# A nanobody on the helix and loop of an ArsR regulator

The binder covered a largely nonpolar surface on a bacterial ArsR family transcriptional regulator, formed by one side of a helix and the loop leading into it. Nothing was tested at the bench: all structures and effects on binding were computed.

Target sequence: MPITRRQFELGIDDAMARCMETIHQYLAERRDEAFTADEIFEGLRTELLEAVHSGLQSEFLRLEVPPSLVGHMARGTVNIALEKLCELGAVASRQIGGRKYYAYERELPPLR

Starting nanobody sequence: EVQLVESGGGLVQAGGSLRLSCVASGIPVSEMLLAWYRQPPGNERDWVATIYGDEIVYADSVKGRFTVSRDNAKNTLYLQMNSLEPEDTATYYCWDYFRRIWGQGTLVTVSS

The two are predicted to dock like this:
Amino acid sequence: MPITRRQFELGIDDAMARCMETIHQYLAERRDEAFTADEIFEGLRTELLEAVHSGLQSEFLRLEVPPSLVGHMARGTVNIALEKLCELGAVASRQIGGRKYYAYERELPPLR
Amino acid sequence: EVQLVESGGGLVQAGGSLRLSCVASGIPVSEMLLAWYRQPPGNERDWVATIYGDEIVYADSVKGRFTVSRDNAKNTLYLQMNSLEPEDTATYYCWDYFRRIWGQGTLVTVSS
Repeated sequence: MPITRRQFELGIDDAMARCMETIHQYLAERRDEAFTADEIFEGLRTELLEAVHSGLQSEFLRLEVPPSLVGHMARGTVNIALEKLCELGAVASRQIGGRKYYAYERELPPLR
Repeated sequence: EVQLVESGGGLVQAGGSLRLSCVASGIPVSEMLLAWYRQPPGNERDWVATIYGDEIVYADSVKGRFTVSRDNAKNTLYLQMNSLEPEDTATYYCWDYFRRIWGQGTLVTVSS
């Protein structure tokens, strides 16, 4: 299955692209606020854990993991997605009071 | 750039042993959620084992015969394969969940 040129340039698969879109939309709906990565994870906990679980059940991966790792997988995915969103300029980040905050910056070009 | 390179594959008699290596570069293996997969000739890729932190999970077909270990100083993941059977013939890959990268694979052939 071909991927988009944008996905090729960013080095992302469909799962990462969907995660980036979900996070970006979350921030776009809350433009007056900025969030840490943990706060974003908590705001999207159900969606992110379901996405990880669904990915583990994928016909191509069939990956088994202890339940305790699913949360770590979701948090790690959020961190990578935020890095890529910042690289694109769609999300801004700033260190404030020893914590890194992320906020909506501009529209995300179509990834998929 | 994160890369994974497998090695150690070859021809081995049934009942024999082989150790595969997966050398990572770009980030520490201790920060990766790593898995071994294998693709038998003409078949789909099958999950073999997963390691993250101190958690290791094996596919039922390899339990008791295969052992995963990690050497953080060498940034290397290992797969020790014992009591090899012809059904273990496959190209073996290591894979990082967070960055969705695959190694190029190493071929293991088990002859009767």

Numbering runs sequentially along each chain, without an antibody scheme. Initially, the nanobody's three binding loops (CDRs) lay against target helix residues L69, H72, M73, G76 and I80. Its framework, helped by CDR2 and CDR3, met the target loop from L61 to P66. Each candidate was built from the best design so far, called the parent, and compared with it. Changed residues always belong to the binder.

## The rim and the helix face

The first candidate, L33->I, Y52->L and R100->N, was a predicted regression from the parent. Binder L33 had touched target M73, Y52 had covered target L69 and H72, and R100 had formed a salt bridge with target D13. The candidate had no reliable pose, so its new contacts were unknown.

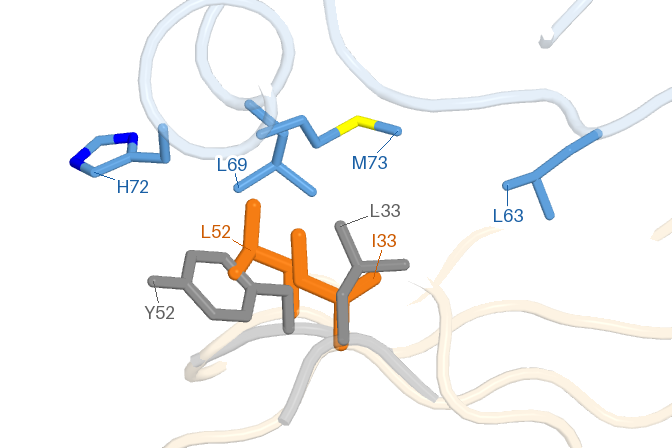
Y52->L and L33->I near target L69, H72 and M73, overlaid on the parent's pose, with old side chains gray, new ones orange and target residues blue. Only one of the repeated predictions is pictured each time, with dashes for its possible hydrogen bonds; some don't hold up in repeat predictions, and the text doesn't count them.

With A35->P, Y52->L and V57->G engineered in, the target was expected to find a looser partner. No dependable placement emerged. Glycine removed the side chain that had met target P66, and proline at 35, which had only grazed target L63, may have strained the binder's backbone.

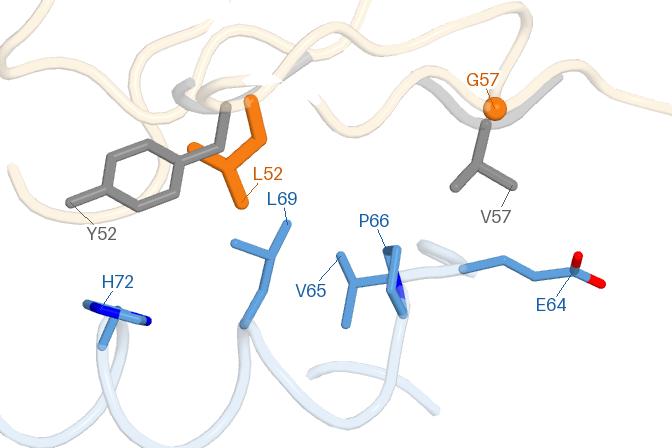
Y52->L and V57->G near target P66, L69 and H72, overlaid on the parent's pose.

Relative to the parent, V57->I, Y97->R, R99->T and R100->N probably bound worse in the model. The parent's residues had touched target P66, M73, I80 and D13, respectively. The new pose was uncertain, though a charged arginine beside nonpolar M73 was a plausible liability.

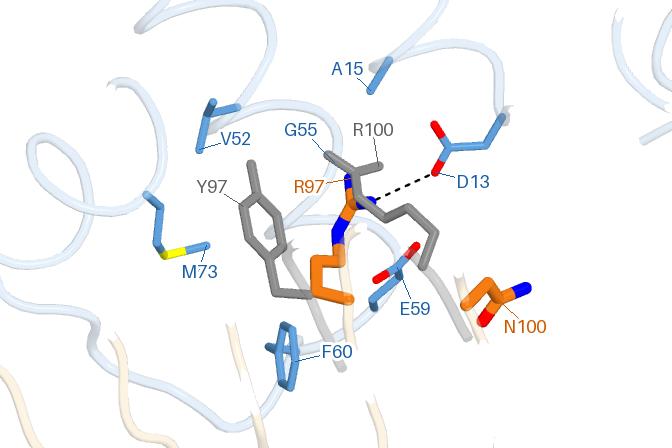
Y97->R and R100->N with target D13, F60 and M73.

The sequence containing T50->G, Y97->D and F98->W was predicted to bind more loosely. Binder T50 had rested on target L63, Y97 on M73, and F98 on M73, G76 and I80. No pose could be trusted, but lost packing, a buried carboxylate or an oversized ring could each have contributed.

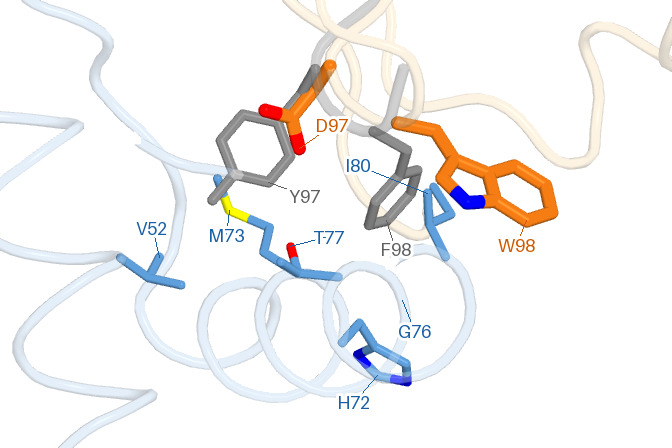
F98->W and Y97->D near target M73, G76 and I80, overlaid on the parent's pose.

With S30->D, G53->K, D54->T and I56->A, the binder's computed hold loosened. None of the four original residues had steadily touched the target, and the candidate could not be placed reliably, so contacts offered no explanation.

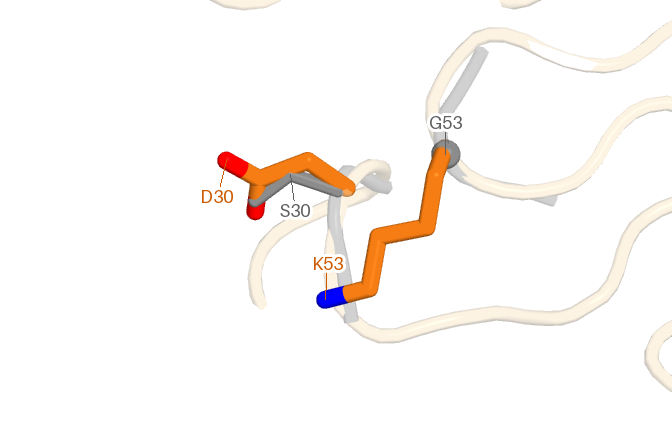
G53->K and S30->D overlaid on the parent's pose, with no target residue close enough to draw.

The next candidate, L33->I, Y97->Q and R99->I, marked a predicted step back. Binder L33 and Y97 had shared target M73, while R99 had leaned on target I80. The pose was unresolved; polar glutamine may have covered methionine less well than a ring did.

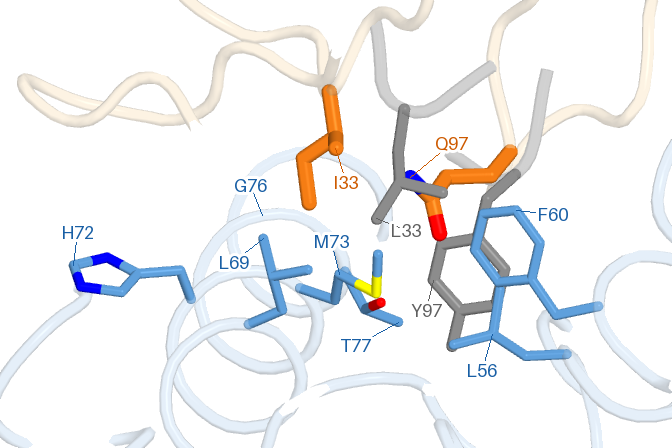
Y97->Q and L33->I with target L69, H72 and M73.

Given T50->M, W95->Y, Y97->Q and F98->W, the binder was modelled as a looser partner. Its T50 and W95 had met target L63, with W95 also on L61, while Y97 and F98 had met the helix. Both patches were altered together, and no credible pose showed which mattered.

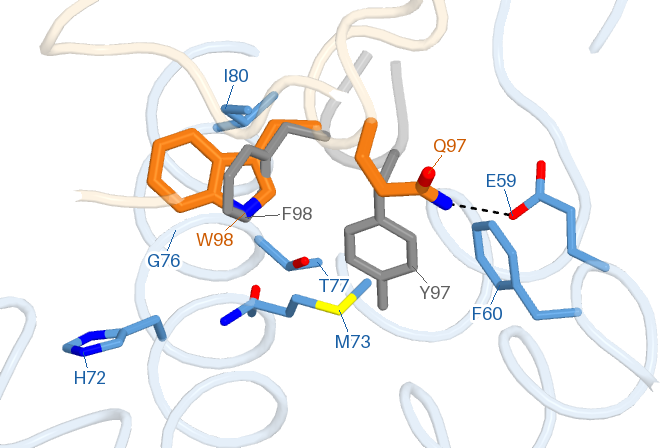
F98->W and Y97->Q with target M73, G76 and I80.

Compared with the parent, L33->F, T50->I, F98->L and R100->N were predicted to bind far better. The pose shifted. Where binder T50 had touched only target L63, I50 also reached F60 and L69. Binder L98 added target T77 to the old ring's contacts, F33 stayed on M73, and N100 gave up the D13 salt bridge.

Elsewhere, binder A35 gained target F60. Binder Y37 left target L61 to hydrogen-bond with E59, including its backbone, and W47 lost target E64. A more continuous nonpolar interface probably helped, although no single change could take the credit. This candidate became the parent.

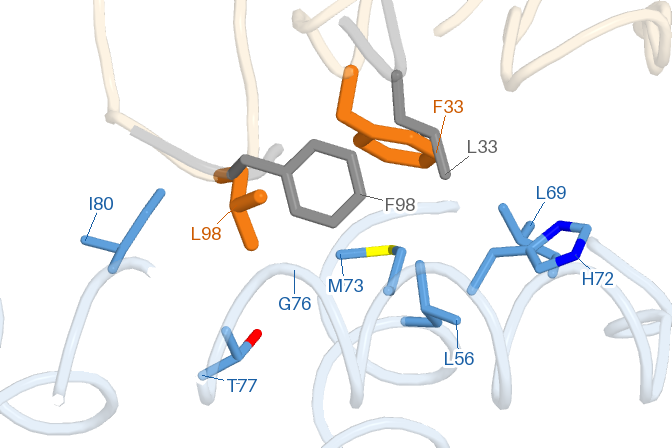
F98->L and L33->F with target M73, G76, T77 and I80.

## Between the loop and the helix

The sequence carrying I50->V, Y52->L and E55->R bound far more loosely in the prediction. Binder I50 had bridged target F60, L63 and L69, Y52 had covered L69 and H72, and E55 had only brushed S68. No reliable pose remained, perhaps because two packing side chains shrank together.

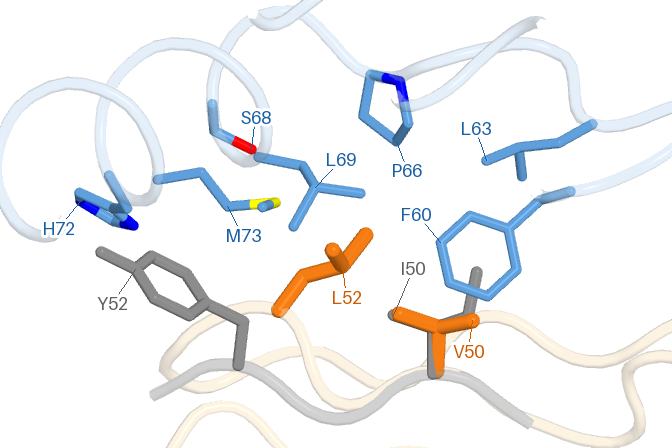
Y52->L and I50->V near target F60, L63, L69 and H72, overlaid on the parent's pose.

With I50->T, D54->T, Y97->F and L98->F, the predicted hold loosened greatly, and the placement became doubtful. Binder D54 had made no steady contact, and Y97 had touched target F60 and M73. Restoring the starting residues at 50 and 98 may have undone the broader packing on loop and helix.

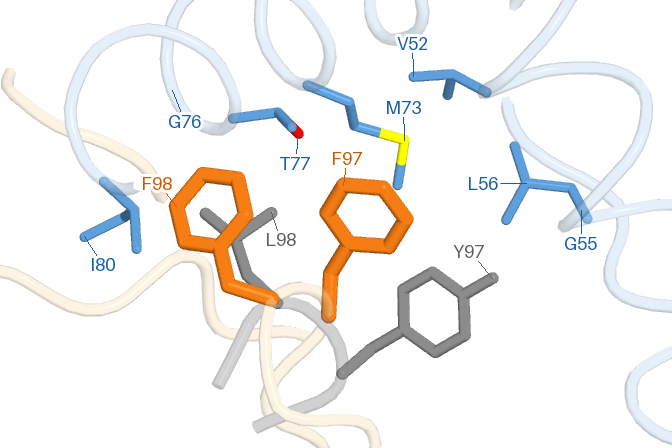
L98->F and Y97->F with target L56, M73, T77 and I80.

The candidate with V29->I, E31->D and Y97->F was a predicted improvement. Binder F97 kept target F60 and M73 and added L56 and L69, suggesting that a ring without a hydroxyl suited this nonpolar cluster. Positions 29 and 31 made no steady contact before or after, though indirect effects remained possible. Binder Y52 lost target H72 but hydrogen-bonded to S68, and N100 did likewise with D13. All three changes were carried forward.

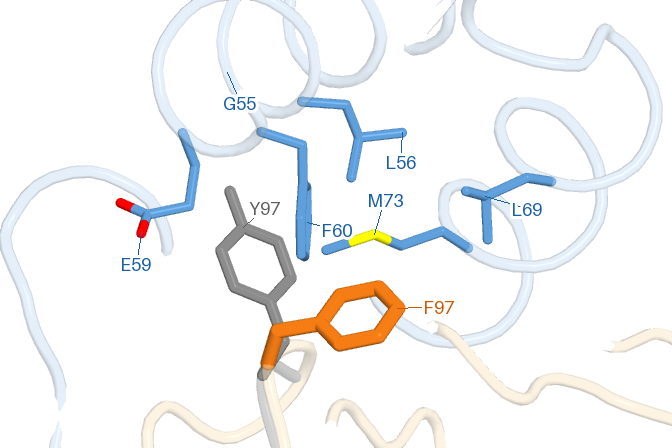
Y97->F with target L56, F60, L69 and M73.

Once S30->D, F33->L and V57->I were introduced, the target was expected to find a tighter partner. Binder I57 packed against target L63 and P66, where valine had only grazed L63, so its extra carbon may have filled a gap. Binder L33 kept target H72 and M73 but lacked the ring's contact with L69, and position 30 still made no steady contact. Binder Y52 regained target H72, while I50 lost L63 and N100 lost its D13 bond. This became the parent.

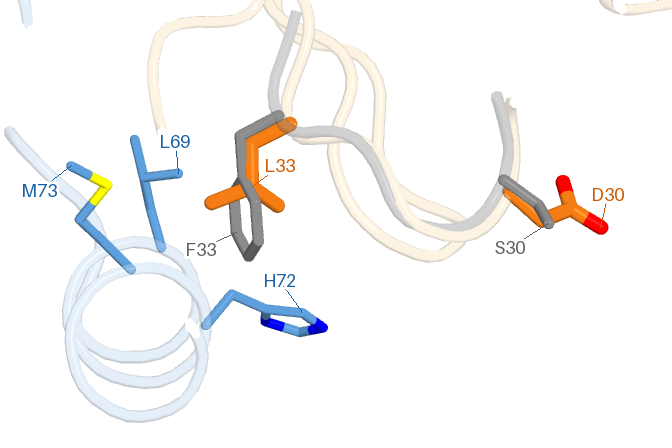
F33->L and S30->D with target L69, H72 and M73.

## The framework contacts and the helix

Against this parent, L33->V, I50->F, W95->R and R99->I were computed to bind far worse. Binder R95 formed a salt bridge with target E59 but lost tryptophan's packing on E59 and F60. V33 lost target H72, F50 added L69 to F60, and I99 stayed on I80. Binder A35 also lost target F60, Y37 its backbone bond to E59, and D46 its salt bridge with R62. The new charge pair apparently could not make up for a disrupted grip on the loop.

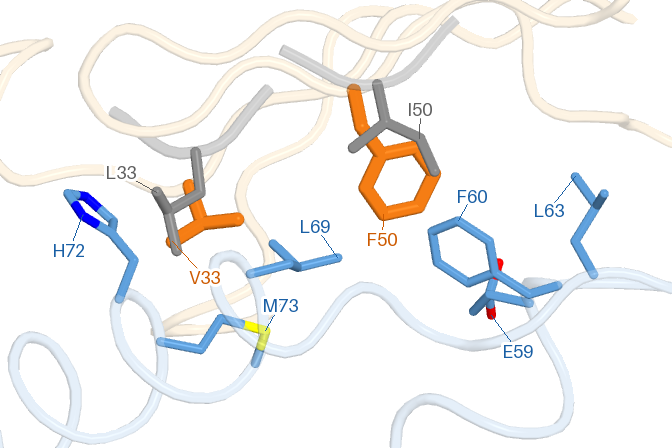
I50->F and L33->V with target F60, L69, H72 and M73.

The sequence containing I50->A, Y52->F and L98->Q was predicted to bind far more loosely. No pose was dependable. Alanine shortened the side chain that had met target F60, phenylalanine removed the hydroxyl available to S68, and glutamine brought polarity to the patch around M73 and I80. Any of these could have hurt.

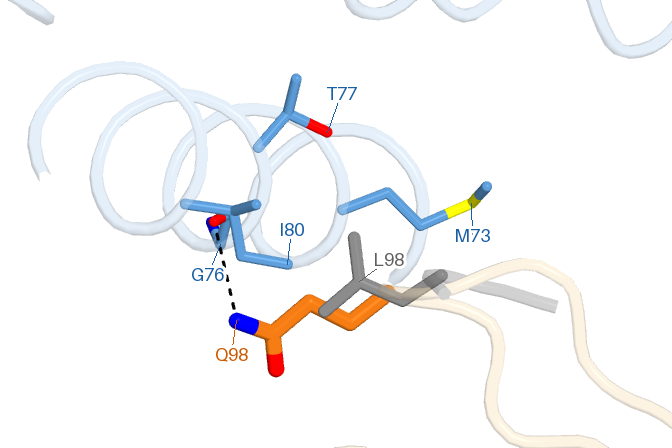
L98->Q with target M73, G76, T77 and I80.

With L33->F, I50->T, F97->Y and L98->Y, the modelled hold weakened sharply, leaving no trustworthy pose. Binder F33 and Y97 had appeared together in an earlier improvement, so suspicion fell more on T50, which replaced a contact with target F60, and bulky Y98, which replaced leucine against the helix.

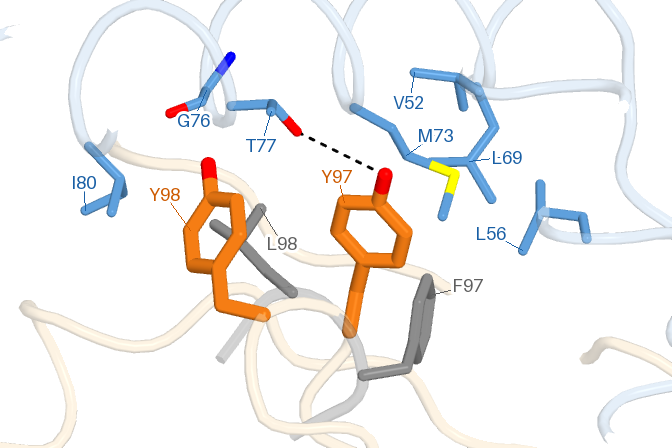
L98->Y and F97->Y with target L56, M73, G76 and I80.

The candidate bearing L33->H, Y52->Q, I57->V and L98->R was a large predicted regression. Binder L33, Y52 and L98 had lined the helix from target S68 to I80, and I57 had covered L63 and P66. The pose was uncertain, but three more polar side chains probably suited that largely nonpolar helix poorly.

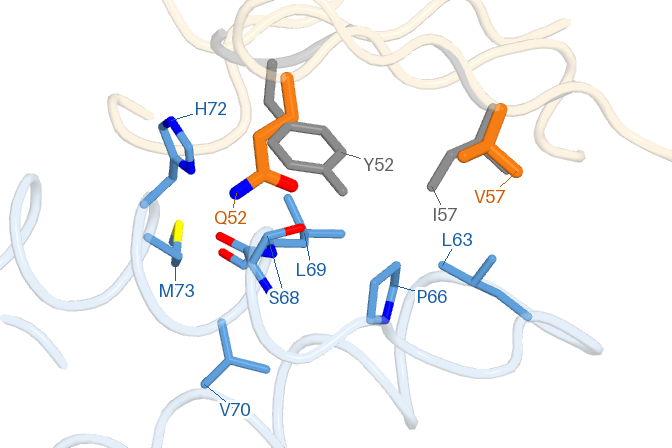
Y52->Q and I57->V near target L63, P66, S68 and H72, overlaid on the parent's pose.

With L33->F, I50->T and L98->F built in, the target was expected to find a far looser partner. The pose shifted: binder T50 left target F60 and only skimmed L69, A35 lost F60, and Y37 lost both bonds to E59. F33 traded target H72 for L69, while F98 kept leucine's contacts. New contacts from binder E44, F97 and N100 to target R62, V52 and D13, respectively, apparently could not offset the losses at the loop.

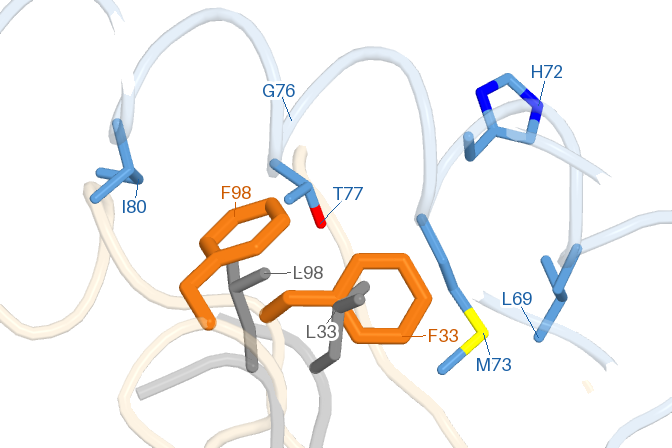
L98->F and L33->F with target L69, M73, T77 and I80.

Relative to the parent, I56->A, I57->V, L98->F and N100->R were predicted to bind far worse. Binder R100 restored the salt bridge with target D13, and position 56 still made no steady contact. In a shifted pose, however, V57 lost target L63, F98 lost T77, L33 lost H72, A35 lost F60, and Y37 lost a bond to E59. This was the second shift accompanying L98->F, hinting that the ring seated the binder differently, though no candidate isolated it.

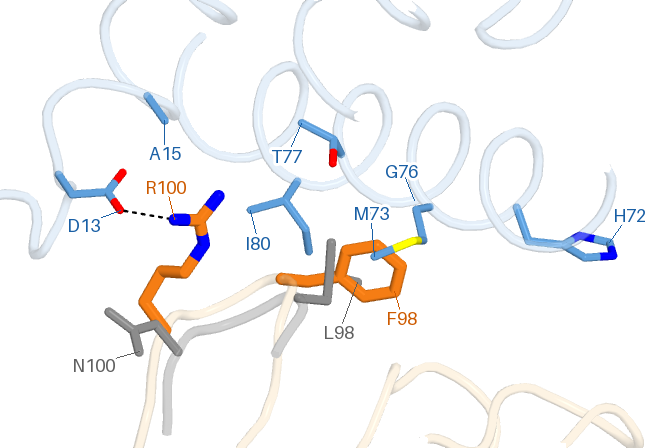
L98->F and N100->R with target D13, M73, G76 and I80.

## What the surface asked of a binder

The best design was the twelfth candidate, with a confidently modelled interface and far better predicted binding than the start. It carried V29->I, S30->D, E31->D, T50->I, V57->I, Y97->F, F98->L and R100->N.

Final sequence: EVQLVESGGGLVQAGGSLRLSCVASGIPIDDMLLAWYRQPPGNERDWVAIIYGDEIIYADSVKGRFTVSRDNAKNTLYLQMNSLEPEDTATYYCWDFLRNIWGQGTLVTVSS

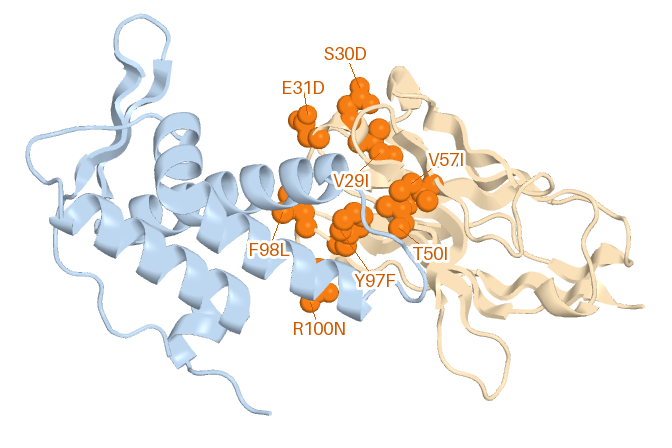
The final complex, with the target pale blue, the binder pale orange and side chains that differ from the start shown as orange spheres.

The predictions favored surrounding target F60 with binder A35, Y37, W47, I50, W95 and F97, with I57 covering target L63 and P66. Polar contacts edged this core: binder Y37 to target E59, D46 to R62, W47 to the L61 backbone, and Y52 to S68. Along the helix, they favored tyrosine at 52 over target L69 and H72, leucine at 33 on M73 (phenylalanine was tolerated), and an unhydroxylated ring at 97. Leucine at 98 spanned target M73, G76, T77 and I80, with binder R99 also on I80.

Because changes came in groups, these preferences remained inferences. The predictions argued against shrinking binder position 50, replacing W95 or Y52, placing polar or charged side chains at 97 or 98, and using a ring at 98. They also favored preserving the packing around target F60 over gaining salt bridges to D13 or E59.